The target is a DUF1902 domain-containing protein from Malaciobacter.

Target sequence: MIIFEATIKENGIGGWFLELKDTTSQRVENCEDLKEFSETIEKMGLDYGGHVDEVKWIVDENVPQKHIVEVKEQMAKIQKELFNDSND

Starting antibody Fv, numbered sequentially along each chain: VH: EVQLVQSGAEVKKPGASVKVSCKASGYISALLYIHWVRQAPGQGLEWIGGINPKSGRAVYRRKFQGRVTMTADTSTSTVYMELSSLRSEDTAVYYCARTFFMPYFDVWGQGTLVTVSS VL: DVQVTQSPSSLSASVGDRVTITCRSSQSLQNKRVMFRFSWYLHKPGKAPQLLIYETDSRASGVPDRFSGSGSGTDFTLTISSLQPEDFATYYCMQFYDGTFTFGQGTKVEIK

Predicted starting complex, target first:
Amino acid sequence: MIIFEATIKENGIGGWFLELKDTTSQRVENCEDLKEFSETIEKMGLDYGGHVDEVKWIVDENVPQKHIVEVKEQMAKIQKELFNDSND
Amino acid sequence: EVQLVQSGAEVKKPGASVKVSCKASGYISALLYIHWVRQAPGQGLEWIGGINPKSGRAVYRRKFQGRVTMTADTSTSTVYMELSSLRSEDTAVYYCARTFFMPYFDVWGQGTLVTVSS
Amino acid sequence: DVQVTQSPSSLSASVGDRVTITCRSSQSLQNKRVMFRFSWYLHKPGKAPQLLIYETDSRASGVPDRFSGSGSGTDFTLTISSLQPEDFATYYCMQFYDGTFTFGQGTKVEIK
Repeated sequence: MIIFEATIKENGIGGWFLELKDTTSQRVENCEDLKEFSETIEKMGLDYGGHVDEVKWIVDENVPQKHIVEVKEQMAKIQKELFNDSND
Repeated sequence: EVQLVQSGAEVKKPGASVKVSCKASGYISALLYIHWVRQAPGQGLEWIGGINPKSGRAVYRRKFQGRVTMTADTSTSTVYMELSSLRSEDTAVYYCARTFFMPYFDVWGQGTLVTVSS
Repeated sequence: DVQVTQSPSSLSASVGDRVTITCRSSQSLQNKRVMFRFSWYLHKPGKAPQLLIYETDSRASGVPDRFSGSGSGTDFTLTISSLQPEDFATYYCMQFYDGTFTFGQGTKVEIK
């Protein structure tokens, strides 16, 4: 099974980032937002023929609720934008 | 607008197979799965399995393993679910539904009624 | 296997009533840091199911404020603060655990 872990973390300056870890290879990439995260996970998925069995979402300790809400909002926006692309 | 458009209703006899299609317009991704969920008359929703259309790899709930096959045709953006050795208990509305990024079903197809009767 | 027990199986209510539906998972989810484990759906006959709540308490796009979710561990709740005519439907919770999607058996909300 190909499992990636996406951990919401504080960046130490009042914001957050996503730590993306491939649990098979132990490769780690840090992503500043959901756009970068989406692009990065597609690239990492190519190592497995474009297949990812699960993305496990984790909230690091002491992440304020405000940041969790911001991440969820970006997730919803990305989902909507990717499926509305029809002009190419 | 994101849409999942399913094939029409089917009537089958016990022991036959049925193949239902789901056309998924839009982006193909390593993070996108198309799932099948059914509802038998008077019953609740039941997850059957899902397929990643990009890789063609499917996962099935254990109950259905051996009777269900999911396939994808990326050139037509269509996934298929084939259920074999049909029984009367398989009479249900079959929905396709999407997960993307996170494990919840945000977009659903209109449903396909499959009736298994002698 | 994880079992998700939803209660009540049905209820009768009037427009304006507060409605509470609960789900209990047989699997204790001890790591509270893991997200996206519970969601809620609305289903009317002849229509596709519709996502209402994801990640326990987040409303899906277009879902009215009267719908709210809560819970932790094994116990999760959907609340409709003031029932409207369009809310008479069957409601399902769903748990994602260990690669598997498990629905509760449903709660039918009927007009009194």

All structures and binding outcomes here are a computer model's predictions, not measurements.

The first mutant has phenylalanine in place of light Arg33. This CDR-L1 arginine hydrogen-bonds to the backbone of target Val59 and forms a salt bridge with target Asp60. Predicted affinity falls. The mutant cannot be placed reliably on the target, though an uncharged ring could not supply that salt bridge.

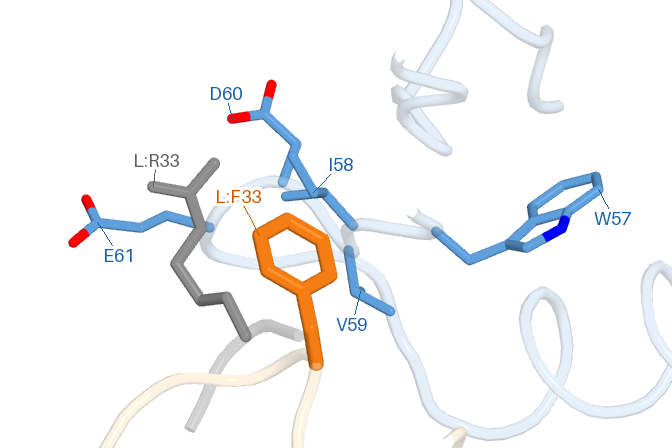
Phenylalanine (orange) in place of light Arg33 (gray), overlaid on the parent's pose, with target residues Trp57 to Glu61 (blue). In every panel, a dashed line is a polar contact in that particular model; a bond that most other predictions lack is treated as absent in the text.

Isoleucine in place of light Arg33 alters the same link to target Val59 and Asp60. This mutant ranks lower than the parent sequence. Its pose is also uncertain, but a branched hydrocarbon is plausibly a poor neighbor for an acidic patch.

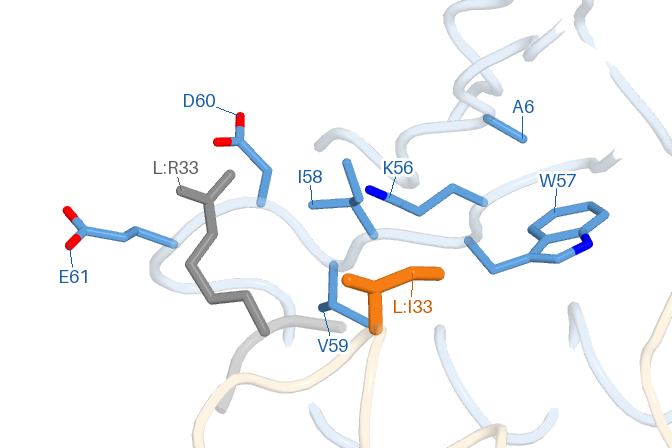
Isoleucine in place of light Arg33, overlaid on the parent's pose, near target Val59, Asp60 and Glu61.

In CDR-H3, leucine goes in place of heavy Phe101, which touches target Leu34, Phe37, Ser38, Trp57 and Met75 and bonds to Trp57 through its backbone. Predicted affinity rises, and this becomes the parent sequence. Leucine touches target Phe37 and Trp57, suggesting that fit matters more than bulk in this hydrophobic site.

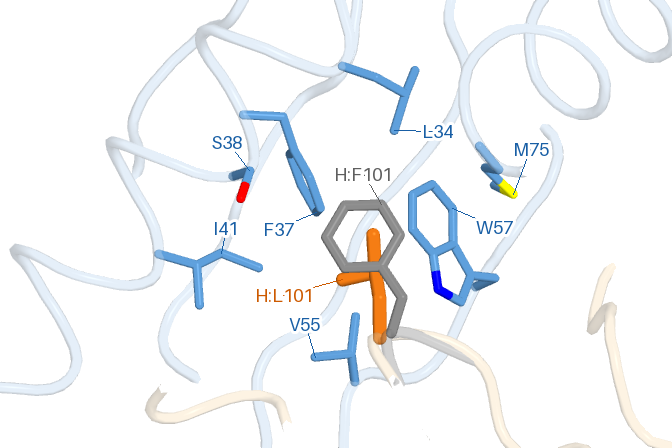
Leucine in place of heavy Phe101, among target Leu34, Phe37, Trp57 and Met75.

Next comes glutamine in place of heavy Ala30, a CDR-H1 residue that rests on target Gly50 and bonds through its backbone to target Glu42. The mutant ranks lower. Glutamine adds hydrogen bonds to target Glu42 and His51, but heavy Tyr33 loses its bond to that histidine and heavy Lys54 leaves target Gly50. The longer side chain probably disturbs its neighbors.

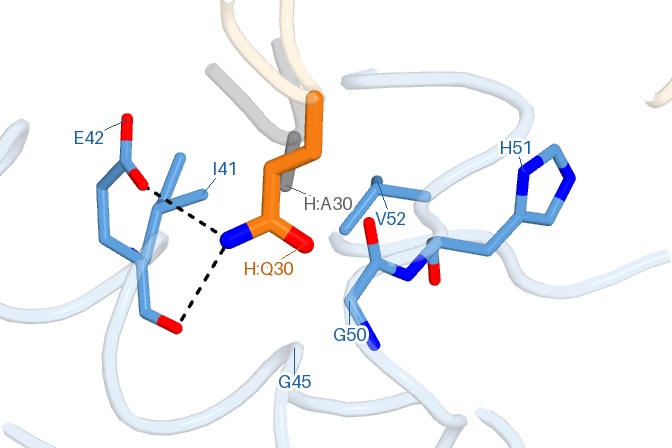
Glutamine in place of heavy Ala30, beside target Glu42, Gly50 and His51.

A double mutant has threonine in place of heavy Ala30 and asparagine in place of light Arg33. The alanine meets target Glu42 and Gly50, while the arginine spans target Ile58 to Asp60. Predicted affinity falls. Threonine gains hydrogen bonds and reaches target His51 and Val52, whereas asparagine keeps only a backbone bond to target Val59. This pair alone cannot show which swap is responsible.

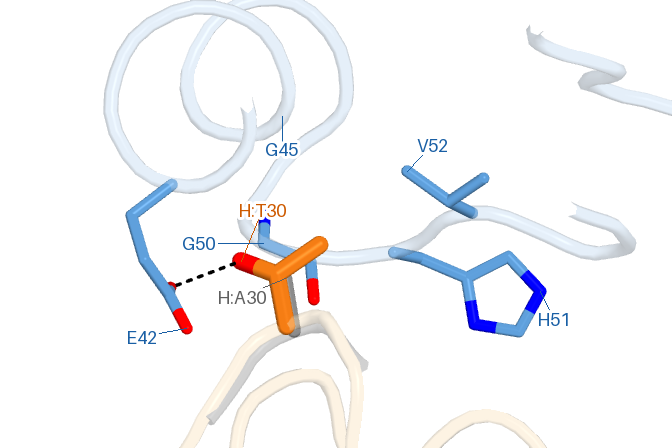
Threonine in place of heavy Ala30, beside target Glu42, Gly50, His51 and Val52.

Isoleucine in place of heavy Leu101 reshapes the side chain lying against target Phe37 and Trp57. It ranks lower. Of those contacts only Trp57 remains. The two side chains are equal in size, so branching next to the backbone seems to suit this site less well.

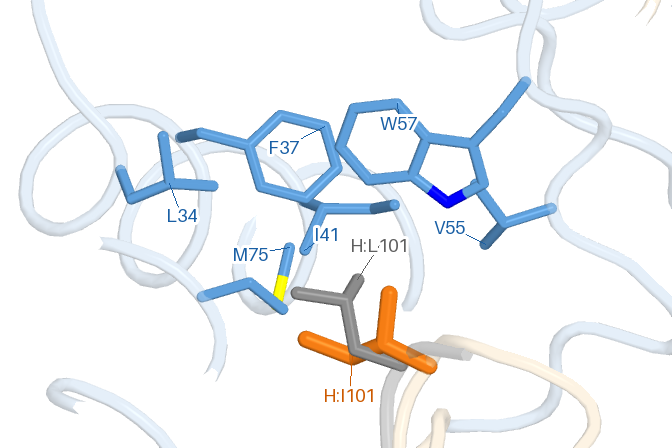
Isoleucine in place of heavy Leu101, among target Phe37, Trp57 and Met75.

In CDR-H2, glutamate goes in place of heavy Ser55, which touches and hydrogen-bonds to target His51. Predicted affinity drops. Glutamate lies against target Gly50 and His51 without that bond. Although contacts form elsewhere, heavy Tyr33 loses the histidine and heavy Lys54 loses its salt bridge to target Glu42. A larger, charged residue likely upsets this polar network.

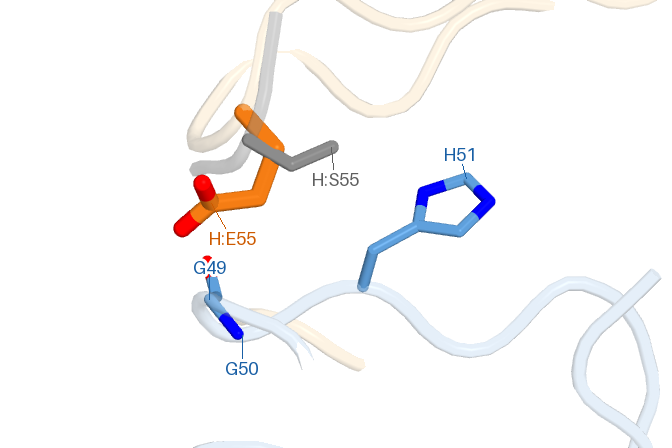
Glutamate in place of heavy Ser55, near target Gly49, Gly50 and His51.

Asparagine in place of light Arg33 now appears alone, at the contact with target Ile58, Val59 and Asp60. The mutant ranks below the parent sequence. Only the backbone pairing with Val59 survives, which suggests that polarity cannot substitute for arginine's reach and charge.

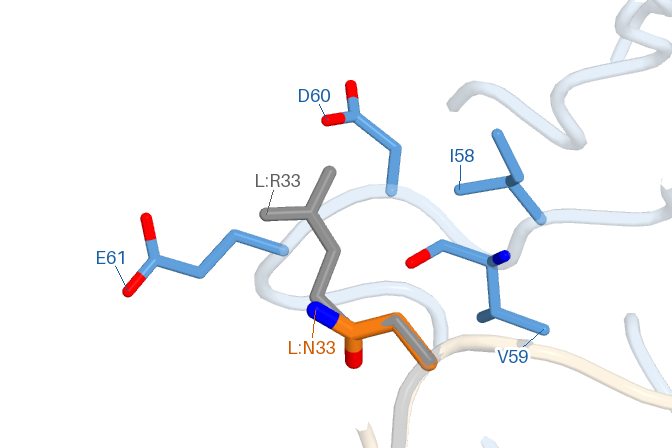
Asparagine in place of light Arg33, alongside target Ile58 to Glu61.

Threonine in place of heavy Leu31 changes a CDR-H1 residue that leans on target Ile41. Predicted affinity rises sharply, and the swap is carried forward. Threonine touches both Ile41 and Val52 of the target. Heavy Ala30 shifts from target Gly50 to His51 and pairs backbones with target Val52, while heavy Tyr33 trades its histidine contacts for packing on that valine. The smaller residue may let the loop settle against the target's backbone.

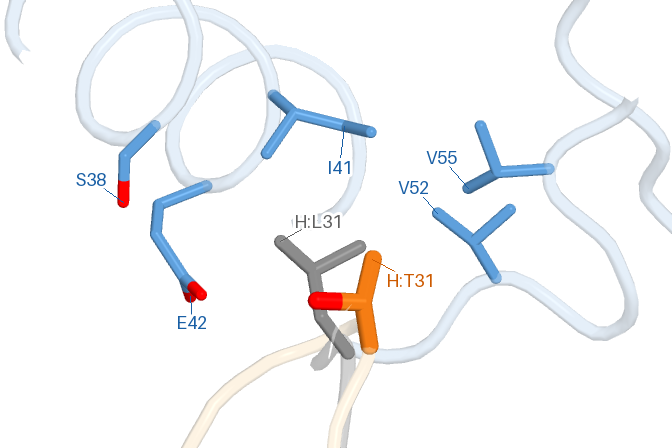
Threonine in place of heavy Leu31, near target Ile41, Glu42 and Val52.

With glutamine in place of light Arg37, the swap falls on a CDR-L1 residue that has no consistent partner on the target. The ranking is about the same, and the parent sequence stays. Glutamine finds no lasting partner either, which may explain the indifference, although light Met35 loses touch with target Lys72.

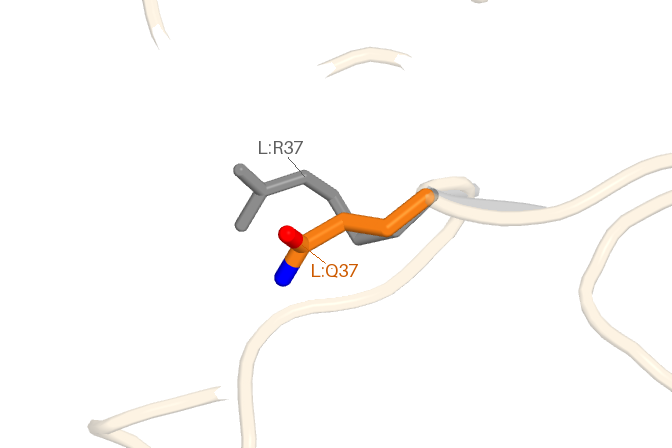
Glutamine in place of light Arg37, with no target residue near enough to show.

Another mutant combines tryptophan in place of heavy Val59, in CDR-H2, with tyrosine in place of heavy Arg98, in CDR-H3. The valine only grazes target Asp53, and the arginine bonds to the backbone of target Gln79. The pair ranks far lower. Tryptophan makes no stable contact, tyrosine lies against target Phe83, and heavy Phe100 and Met102 also lose contacts with target Gln79. A loosened CDR-H3 may be the cause, but the swaps cannot be judged separately.

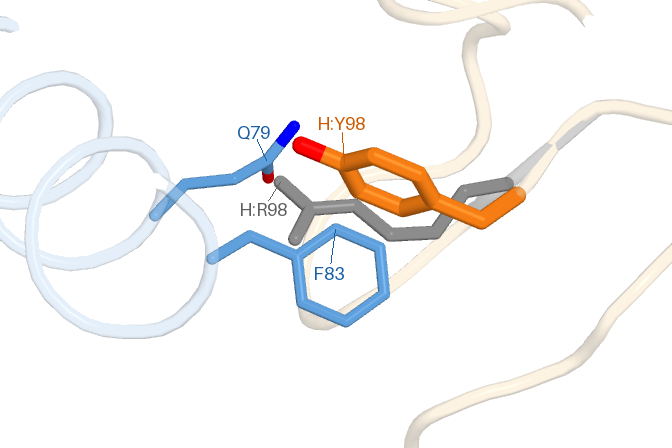
Tyrosine in place of heavy Arg98, beside target Gln79 and Phe83.

Methionine in place of light Arg33 puts a flexible, neutral chain where arginine now meets target Val59, Asp60 and Glu61. Predicted affinity falls steeply. No dependable pose emerges, but length without charge appears insufficient here.

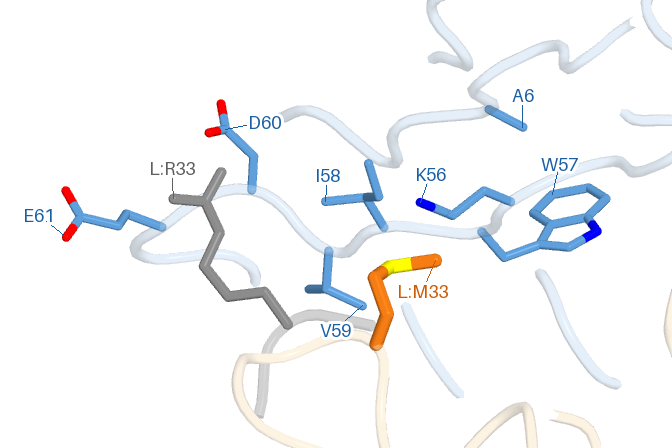
Methionine in place of light Arg33, overlaid on the parent's pose, near target Val59, Asp60 and Glu61.

Tryptophan next goes in place of both heavy Arg57, in CDR-H2, and light Phe36, in CDR-L1. The arginine touches target His51 and forms a salt bridge with target Asp53; the phenylalanine touches target Trp57 and Met75. This mutant ranks lower. The heavy tryptophan exchanges the salt bridge for a hydrogen bond, and the light one contacts target Trp57 and Lys72. Either lost charge or added bulk could outweigh the contacts gained elsewhere.

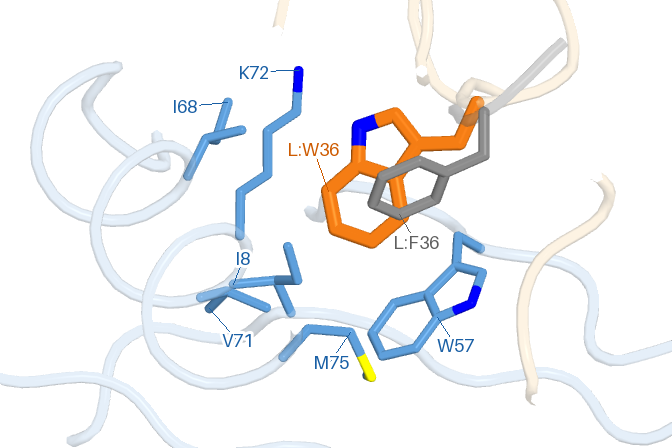
Tryptophan in place of light Phe36, among target Trp57, Lys72 and Met75.

Methionine in place of heavy Asn52 changes a CDR-H2 residue resting against target His51. There is a large fall in predicted affinity. Methionine keeps the histidine and reaches target Val52, while heavy Tyr33 loses its packing on that valine. The longer chain may be competing with its neighbor for space.

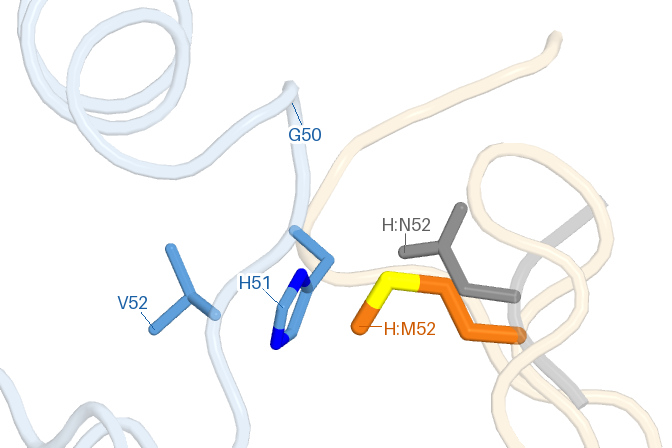
Methionine in place of heavy Asn52, near target Gly50, His51 and Val52.

In CDR-H1, aspartate goes in place of heavy Tyr27, which sits against target Phe83. The mutant ranks much lower. Aspartate touches target Leu82 instead, and heavy Phe100 loses its backbone bond to target Gln79. A charge beside this hydrophobic stretch of helix is probably costly.

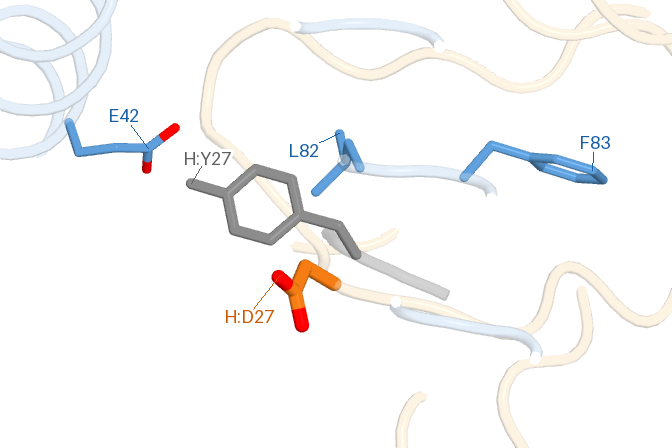
Aspartate in place of heavy Tyr27, with target Glu42, Leu82 and Phe83.

Arginine in place of heavy Lys54, in CDR-H2, comes together with threonine in place of heavy Met102, in CDR-H3. The lysine forms a salt bridge with target Glu42 and touches target Gly50; the methionine touches target Trp57, Met75 and Gln79. Predicted affinity rises, and both swaps join the parent sequence. Arginine repeats lysine's contacts. Threonine keeps target Trp57 and Met75 and hydrogen-bonds to Gln79, while heavy Leu101 gains target Met75. The new bond may help, but neither swap is tested alone.

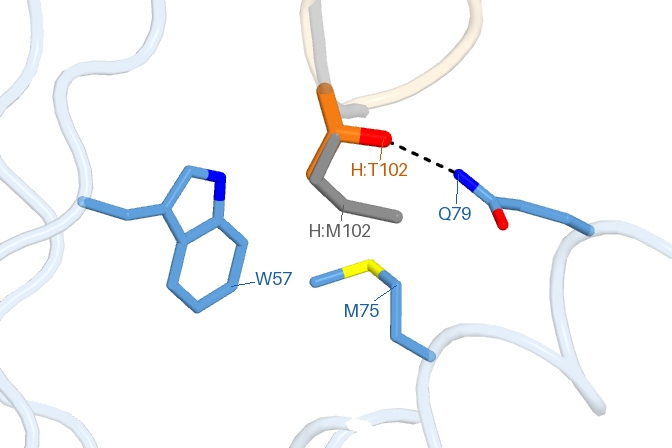
Threonine in place of heavy Met102, beside target Trp57, Met75 and Gln79.

Glutamine in place of heavy Asn52 lengthens the amide next to target His51 by one carbon. The mutant ranks lower. Glutamine bonds to target Gly50 and His51, but heavy Ala30 loses its backbone pairing with target Val52, and heavy Tyr33 loses its packing there. As with methionine, extra length seems to displace CDR-H1.

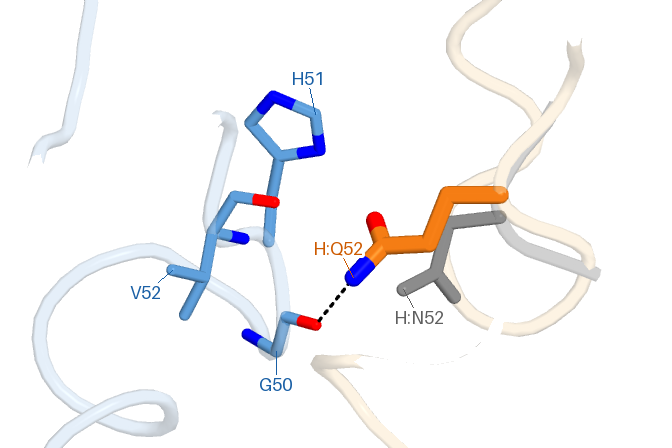
Glutamine in place of heavy Asn52, near target Gly50, His51 and Val52.

The best design carries heavy Thr31, Arg54, Leu101 and Thr102 with an unchanged light chain. It ranks far higher than the start, and its interface is predicted with confidence.

Its sequence: VH: EVQLVQSGAEVKKPGASVKVSCKASGYISATLYIHWVRQAPGQGLEWIGGINPRSGRAVYRRKFQGRVTMTADTSTSTVYMELSSLRSEDTAVYYCARTFLTPYFDVWGQGTLVTVSS VL: DVQVTQSPSSLSASVGDRVTITCRSSQSLQNKRVMFRFSWYLHKPGKAPQLLIYETDSRASGVPDRFSGSGSGTDFTLTISSLQPEDFATYYCMQFYDGTFTFGQGTKVEIK

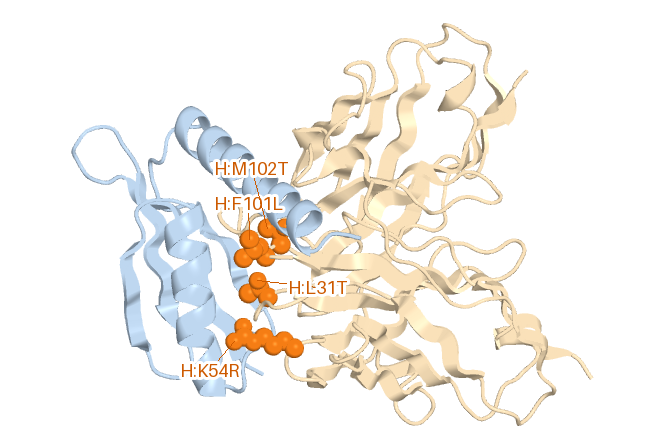
The final complex, with the target pale blue, the binder pale orange and side chains that differ from the start as orange spheres.

Against this target, the predictions favor compact residues around target His51 and Val52: alanine at heavy 30, threonine at heavy 31, asparagine at heavy 52 and serine at heavy 55. Larger residues there rank lower, even when they add hydrogen bonds. At the hydrophobic site around target Trp57 and Met75, they favor leucine at heavy 101 over phenylalanine or isoleucine, with light Met35 and Phe36 packing nearby. Heavy Thr102 and Arg54 are favored as a pair.

Positive side chains at heavy 54 and 57 meet target Glu42 and Asp53, while heavy Arg98, Phe100 and Tyr104 hold target Gln79. Arginine at light 33 outranks every replacement tried, although its salt bridge is absent from the final model. For predicted affinity, the things to avoid are neutral residues at light 33, an acid at heavy 27, and bulk that pushes CDR-H1 away from the backbone of target Val52.